# Shaping a minibinder against ribosomal protein bS16

Our starting design is a 92-residue minibinder that lays its fifth helix across bacterial bS16, a protein of the small ribosomal subunit.

Target sequence: MATKIRLARAGAKKKPFYQIIVADVRSRRDGRFIENVGTYDPNQNPAAVKFEEAKTLEWLGKGAQPTDTVKQILKKAGIWEKFVAKSV

Starting design: DPPLLSREEARSIFERMLRAPDEYGFLREFIRSLPPEDRRRLFRELEDVFEMFREFVEEQPEYAQYFEDPENYSEELDELHVFAHLYLEDLQ

Modelled complex:
Amino acid sequence: MATKIRLARAGAKKKPFYQIIVADVRSRRDGRFIENVGTYDPNQNPAAVKFEEAKTLEWLGKGAQPTDTVKQILKKAGIWEKFVAKSV
Amino acid sequence: DPPLLSREEARSIFERMLRAPDEYGFLREFIRSLPPEDRRRLFRELEDVFEMFREFVEEQPEYAQYFEDPENYSEELDELHVFAHLYLEDLQ
């Protein structure tokens, strides 16, 4: 079972807004996903990140694989470090 | 004022990115190669640049075959777009 944590665009053209979602890697762009774990709003300065931390850590612990971009967002939010610390 | 990248320049960059072994590495290197003034301009114009990238695929659907999942190339472009935005923000 392979799950990914990825971005899903939710905003309008020229008004980007992203949900951070957990989905099966075989899921298509139909918007089907397992769970929403956060948002990324690039319209703010600095860009605003919100995660449901407990849910996010739980999915990471189950082996969900973030995309390179989501990993960078997790690092900026401090969640990646918490995940790595729990894994030691 | 004219944009930082003409449409022809944007297409050249897009094609180079698609042919790179690591699209994220390509974007990092491209962004770091820019003078600080140009990085600030790119940051402001980034949405327009990625809109051009989507238009290129609409014009020449063959570009989609360079993506890992051609049916979901737009999602991969979203991932690359946010990556570039985050990287430019960190360098400001």

Along that helix, binder V82 and L86 rest on a largely nonpolar patch formed by target L7, Y18, Y40, T69 and I73. Around it, binder E75 and D90 form salt bridges with target R6 and K76, while E47 and E51, on the binder's third helix, pair with target R9 and K13.

All structures and outcomes here are computed predictions, plausible but untested by experiment. Each mutant is made from, and compared with, the best design so far: the parent sequence.

## 1. Y63L

Binder Y63, on the fourth helix, has no lasting contact with the target. Would Y63L be a step backward?

No, the prediction is more like standing still. Leucine also stays clear of the target, which probably explains the tie, and the parent sequence keeps tyrosine.

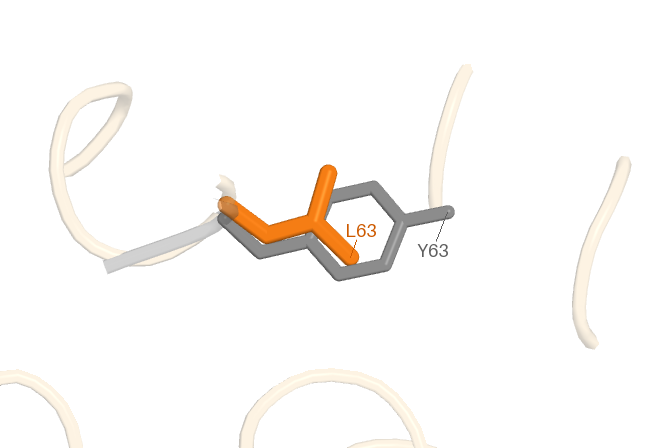
Y63L, with the old side chain gray and the new one orange; target residues, blue in these close-ups, are too distant to appear. These views use one predicted model apiece and draw its polar contacts as dashes; the discussion ignores those that don't recur across predictions.

## 2. L86I

Binder L86 lies against target Y40, I73 and K76. What is your call on L86I: keep, cut, or indifferent?

Keep; predicted binding improves, and I86 enters the parent sequence. Isoleucine has the same neighbors, so the contacts don't explain the gain. Its branching may simply fit this patch better.

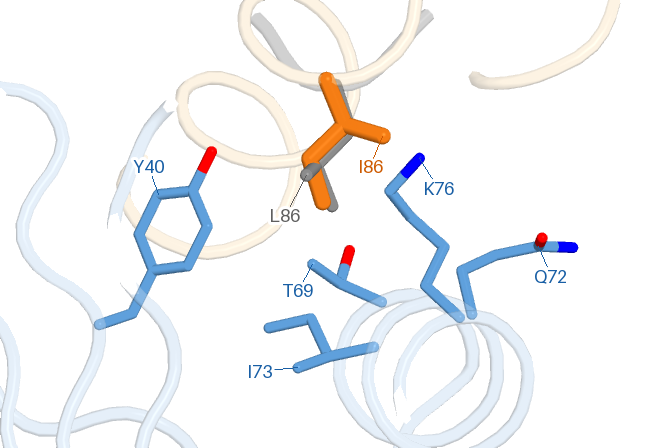
L86I beside target Y40, I73 and K76.

## 3. E51R+E75G+I86T+E89D

Binder E51 pairs with target K13, and binder E75 with target R6. Binder I86 sits by target Y40, while binder E89 touches target P46 and hydrogen-bonds to the A47 backbone. Does E51R+E75G+I86T+E89D affect binding?

It seems to: predicted binding weakens greatly, and the mutant is dropped. R51 and G75 lose hold of the target, D89 scarcely reaches it, and T86 hydrogen-bonds to target Y40. Losing salt bridges probably hurts, but we cannot single out a substitution.

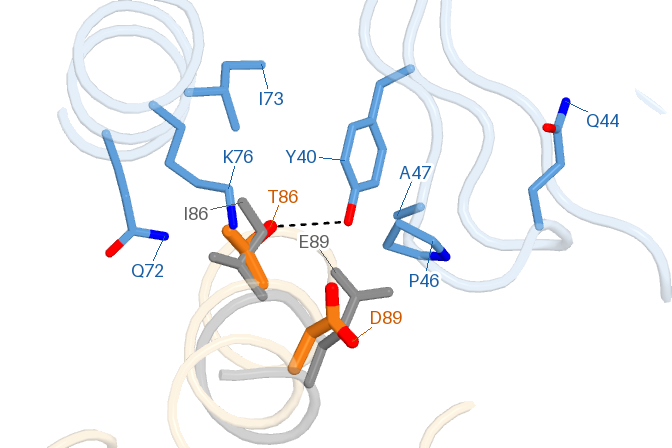
I86T and E89D near target Y40, P46, A47 and K76.

## 4. D78E+E79P+V82M+I86V

Binder D78 meets target R9, Y18 and R29, and binder E79 hydrogen-bonds to target L7, T67 and T69. Binder V82 and I86 cover the nonpolar patch. Would D78E+E79P+V82M+I86V set us back?

Yes, modelled binding is far worse, and the parent sequence stands. This mutant cannot be placed reliably on the target. Proline may disrupt the main binding helix, though the other substitutions could share the blame.

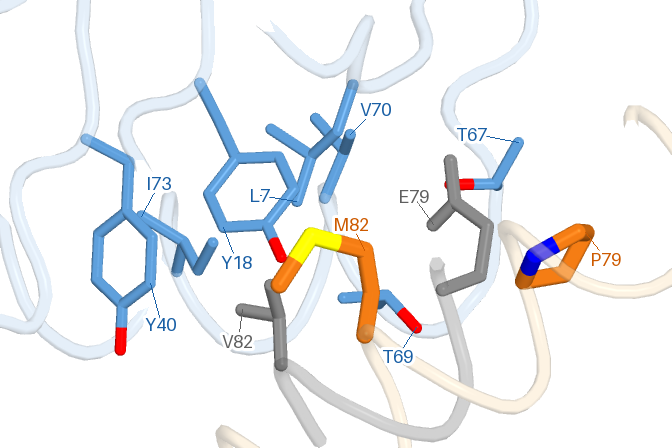
V82M and E79P with target L7, Y18, Y40, T67 and T69.

## 5. S74D

Binder S74, early in the fifth helix, only grazes target R29. Is S74D one to keep, cut, or shrug at?

Shrug; predicted binding is flat, so serine stays. Aspartate forms a salt bridge with target R29, but perhaps the attraction only repays the cost of shedding water.

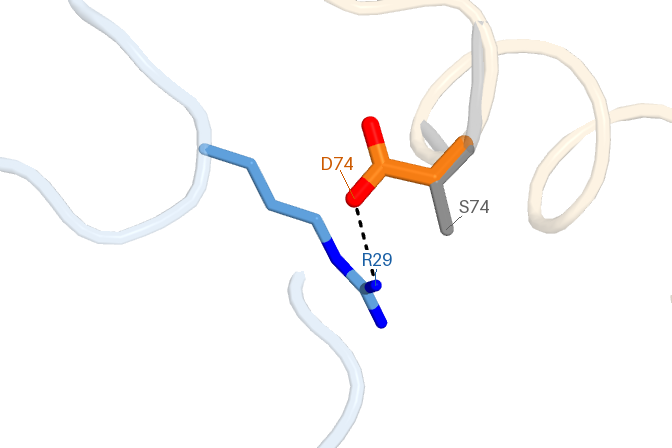
S74D beside target R29.

## 6. S74N

We start again from binder S74, lightly brushing target R29. Can you tell whether S74N affects binding?

It doesn't appear to in the prediction, and the parent sequence is unchanged. Asparagine makes no persistent contact, suggesting that little depends on this position.

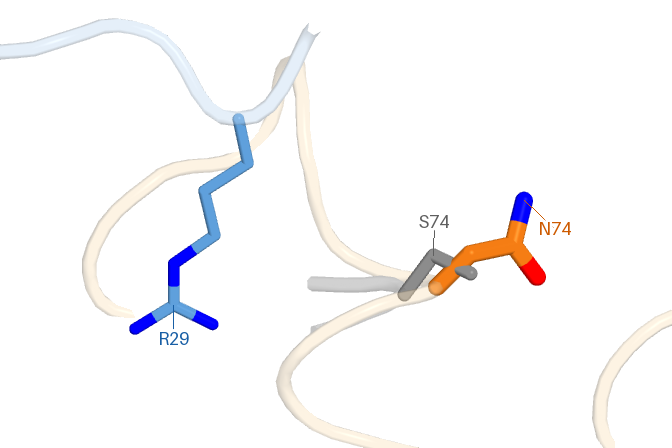
S74N beside target R29.

## 7. E79K

Binder E79 hydrogen-bonds to target T67 and the L7 backbone, while its own backbone bonds to target T69. Would E79K be a step backward?

Yes, predicted binding worsens sharply, so glutamate stays. No dependable bound arrangement emerges. Lysine's charged tip cannot accept hydrogen bonds and would sit near the positive target R6; either could explain the loss.

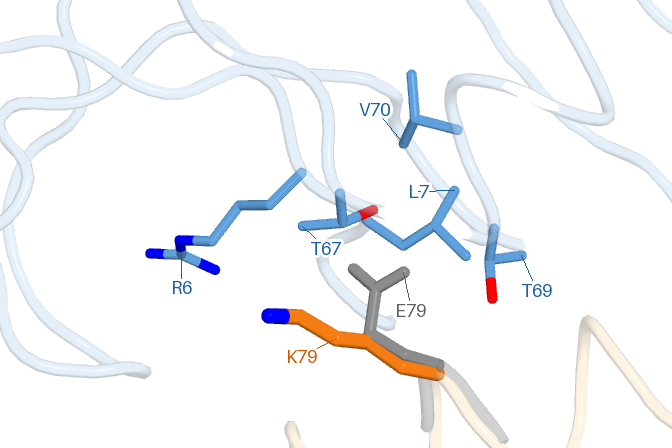
E79K, laid onto the parent sequence's pose, with target R6, L7, T67 and T69.

## 8. S74Y+H81M+H85M+D90E

Binder S74 skims target R29, and binder H81 hydrogen-bonds to target Y18. Farther along, binder H85 rests on target P42, and binder D90 pairs with target K76. Your call on S74Y+H81M+H85M+D90E: keep, cut, or indifferent?

Cut; computed binding is much worse. Y74 leans on target R29 and M85 still meets target P42, but M81 and E90 hardly engage, and binder E89 lets go of target P46 and A47. The combined loss of polar contacts is a plausible cause.

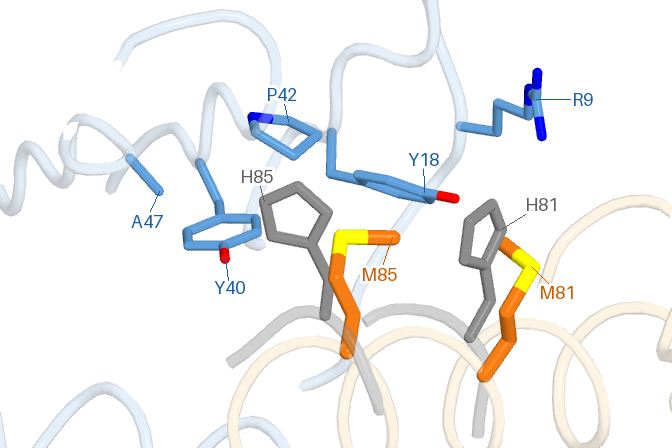
H85M and H81M near target R9, Y18, Y40 and P42.

## 9. H81Y

Binder H81, midway along the fifth helix, hydrogen-bonds to target Y18. Does H81Y make a difference?

It seems to: predicted binding improves, and Y81 joins the parent sequence. Tyrosine gives up the hydrogen bond and nestles against target P16, Y18 and P42. Its larger ring probably covers more of this surface, as prolines make good partners for aromatic faces.

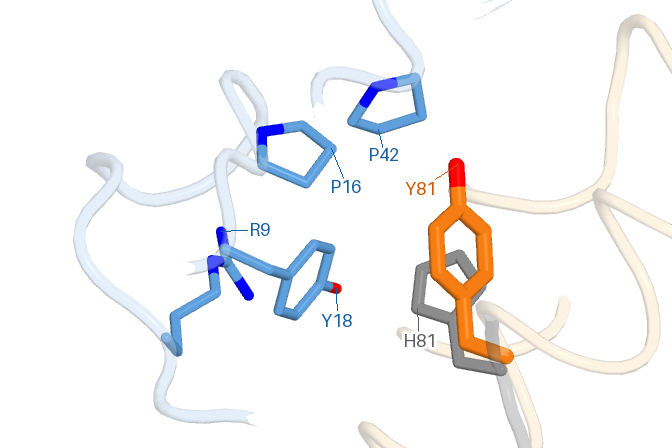
H81Y among target P16, Y18 and P42.

## 10. E29R+E47N+S74D+E79H

Binder E29, on the second helix, makes no steady contact, while binder E47 touches target K14 and P16. Binder S74 grazes target R29, and binder E79 bonds to target L7, T67 and T69. Would E29R+E47N+S74D+E79H be a step backward?

No, a predicted step forward, and all four substitutions are carried on. H79 preserves glutamate's hydrogen bonds and also presses against target R6 and T69. N47 bonds to the target K13 backbone, D74 pairs with target R29, and the binder's own R29 stays out of contact. Histidine's snug fit may help, but no mutant isolates it, and S74D alone is neutral.

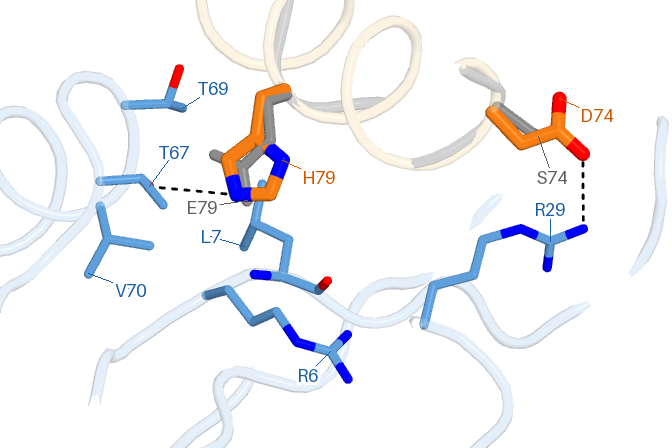
E79H and S74D with target R6, L7, R29, T67 and T69.

## 11. D48R+E55R+Y81L+E89Q

On the third helix, binder D48 pairs with target K14, and binder E55 just reaches target K13. Binder Y81 covers target P16, Y18 and P42, while binder E89 holds target P46 and A47. Is D48R+E55R+Y81L+E89Q a keep, a cut, or a toss-up?

A cut; modelled binding falls steeply. Q89 retains its contacts, but R48 loses the salt bridge, R55 brings positive charge near target K13, and L81 only brushes target Y18. Repulsion and lost packing may both contribute.

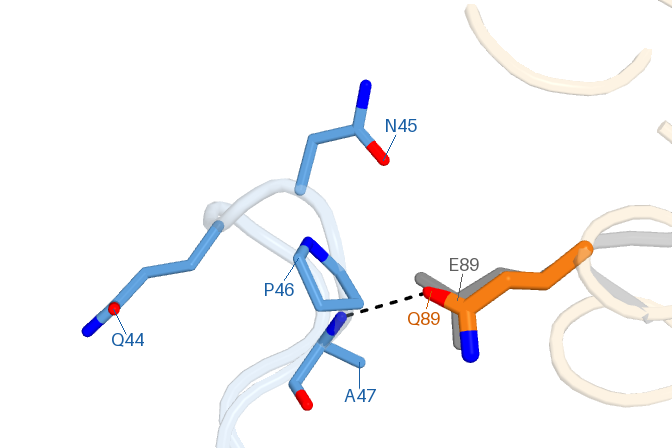
E89Q near target Q44, P46 and A47.

## 12. Y81L

The ring of binder Y81 spans target P16, Y18 and P42. Does Y81L on its own affect binding?

It seems to: predicted binding is far weaker, so tyrosine stays. Leucine makes only glancing contact with target Y18, and binder D48 loses its bridge to target K14. A smaller, nonaromatic side chain apparently cannot span this site, which could account for much of the previous mutant's loss.

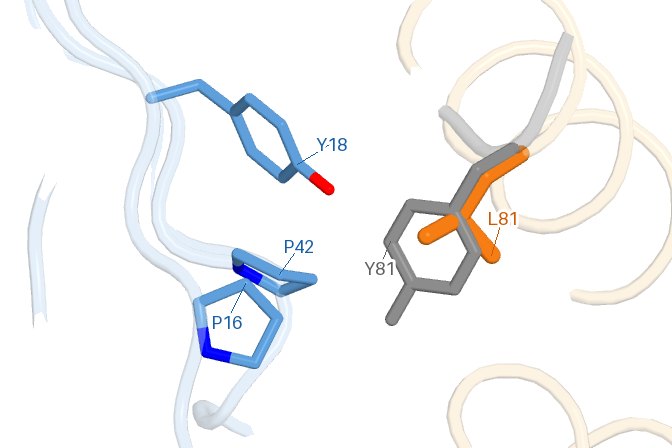
Y81L among target P16, Y18 and P42.

## 13. H85Y

Binder H85 rests on target P42 and hydrogen-bonds to both its backbone and target Y40. Would H85Y lose ground?

Yes, a great deal in the prediction, and histidine remains. Tyrosine keeps the contacts with target P42 but loses the bond to target Y40. Histidine's compact ring, with its two nitrogens, likely links these partners in a way tyrosine cannot.

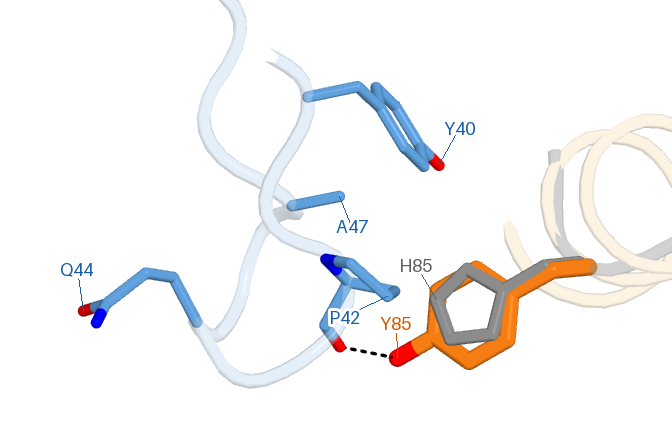
H85Y beside target Y40 and P42.

## 14. I86T

Binder I86 now lies against target Y40 and K76. What is your call on I86T: keep, cut, or indifferent?

Cut; predicted binding worsens. Threonine still touches target K76 but trades packing against target Y40 for a hydrogen bond. Nonpolar bulk seems to be worth more here.

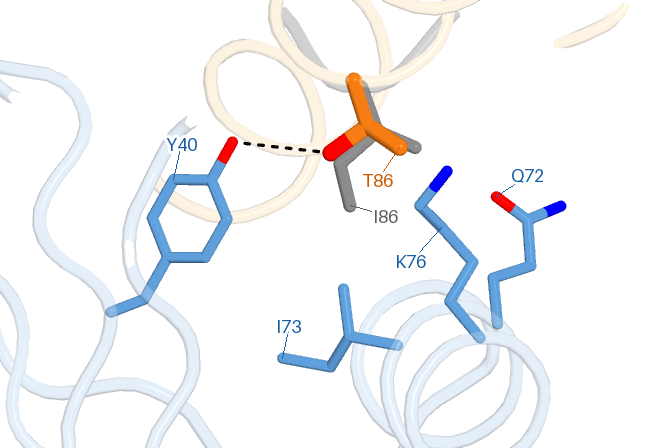
I86T near target Y40, I73 and K76.

## 15. F83H

Binder F83 leans on target Q72. Can you tell whether F83H affects binding?

It doesn't appear to; computed binding is about level, and phenylalanine stays. Histidine keeps the contact and adds a hydrogen bond to target Q72, which may merely replace one with water.

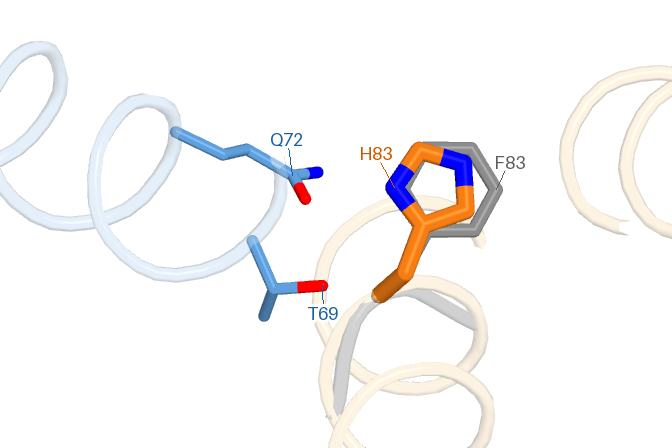
F83H beside target T69 and Q72.

## 16. Y24L+E51Q+R54G+E55D

Binder Y24 and E55 lightly touch target T69 and K13, respectively. Binder E51 forms a salt bridge with target R9, close to the positive binder R54. Would Y24L+E51Q+R54G+E55D be a step backward?

Yes, a large predicted one, and the mutant is discarded. Its position on the target is too uncertain to read contacts from. Neutralizing E51 or loosening the third helix with glycine could be responsible, but we cannot separate the substitutions.

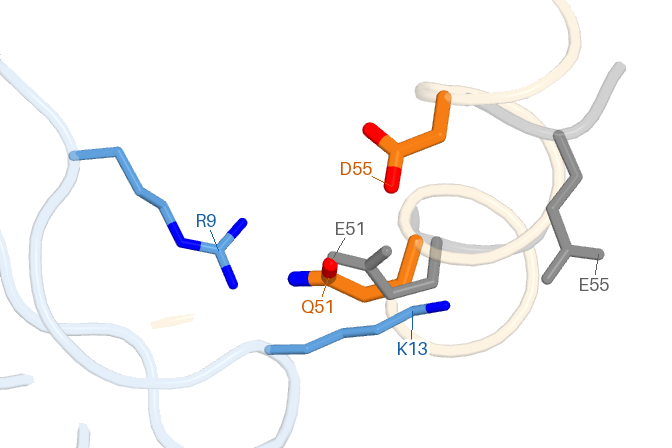
E51Q and E55D, laid onto the parent sequence's pose, with target R9 and K13.

## What bS16 asks of a binder

The best design is mutant 10, which carries E29R+E47N+S74D+E79H+H81Y+L86I and is predicted to bind far better than the start.

Final design: DPPLLSREEARSIFERMLRAPDEYGFLRRFIRSLPPEDRRRLFRELNDVFEMFREFVEEQPEYAQYFEDPENYDEELDHLYVFAHIYLEDLQ

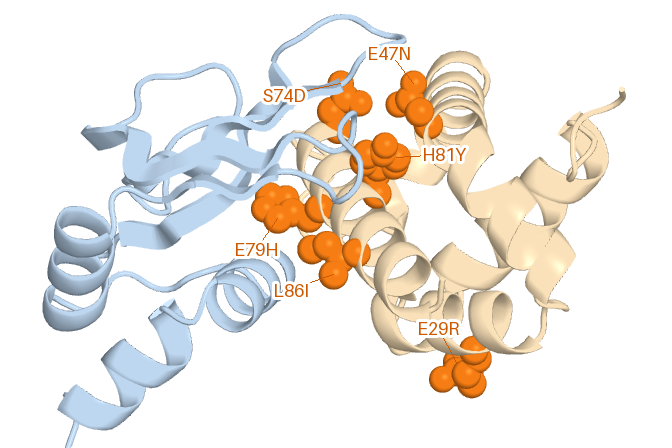
The final complex, with the target pale blue, the binder pale orange and side chains that differ from the start as orange spheres.

The predictions favor a binding helix with a closely packed center. On the binder, that means tyrosine at 81 to span target P16, Y18 and P42, and isoleucine at 86 against target Y40, with V82, never substituted alone, between them. Binder position 85 prefers histidine, linking target Y40 and P42. Position 79 accommodates glutamate or histidine, both able to hydrogen-bond to target L7 and T67. Binder positions 74 and 83 are more forgiving.

Around that center, the predictions favor an acidic rim: binder D48, E51, E75, D78 and D90 face the target's lysines and arginines, although the evidence for them comes from combined substitutions. They argue against lysine at 79, leucine at 81, tyrosine at 85 and threonine at 86, and, less certainly, against added positive charge on the rim or proline and glycine in the contacting helices.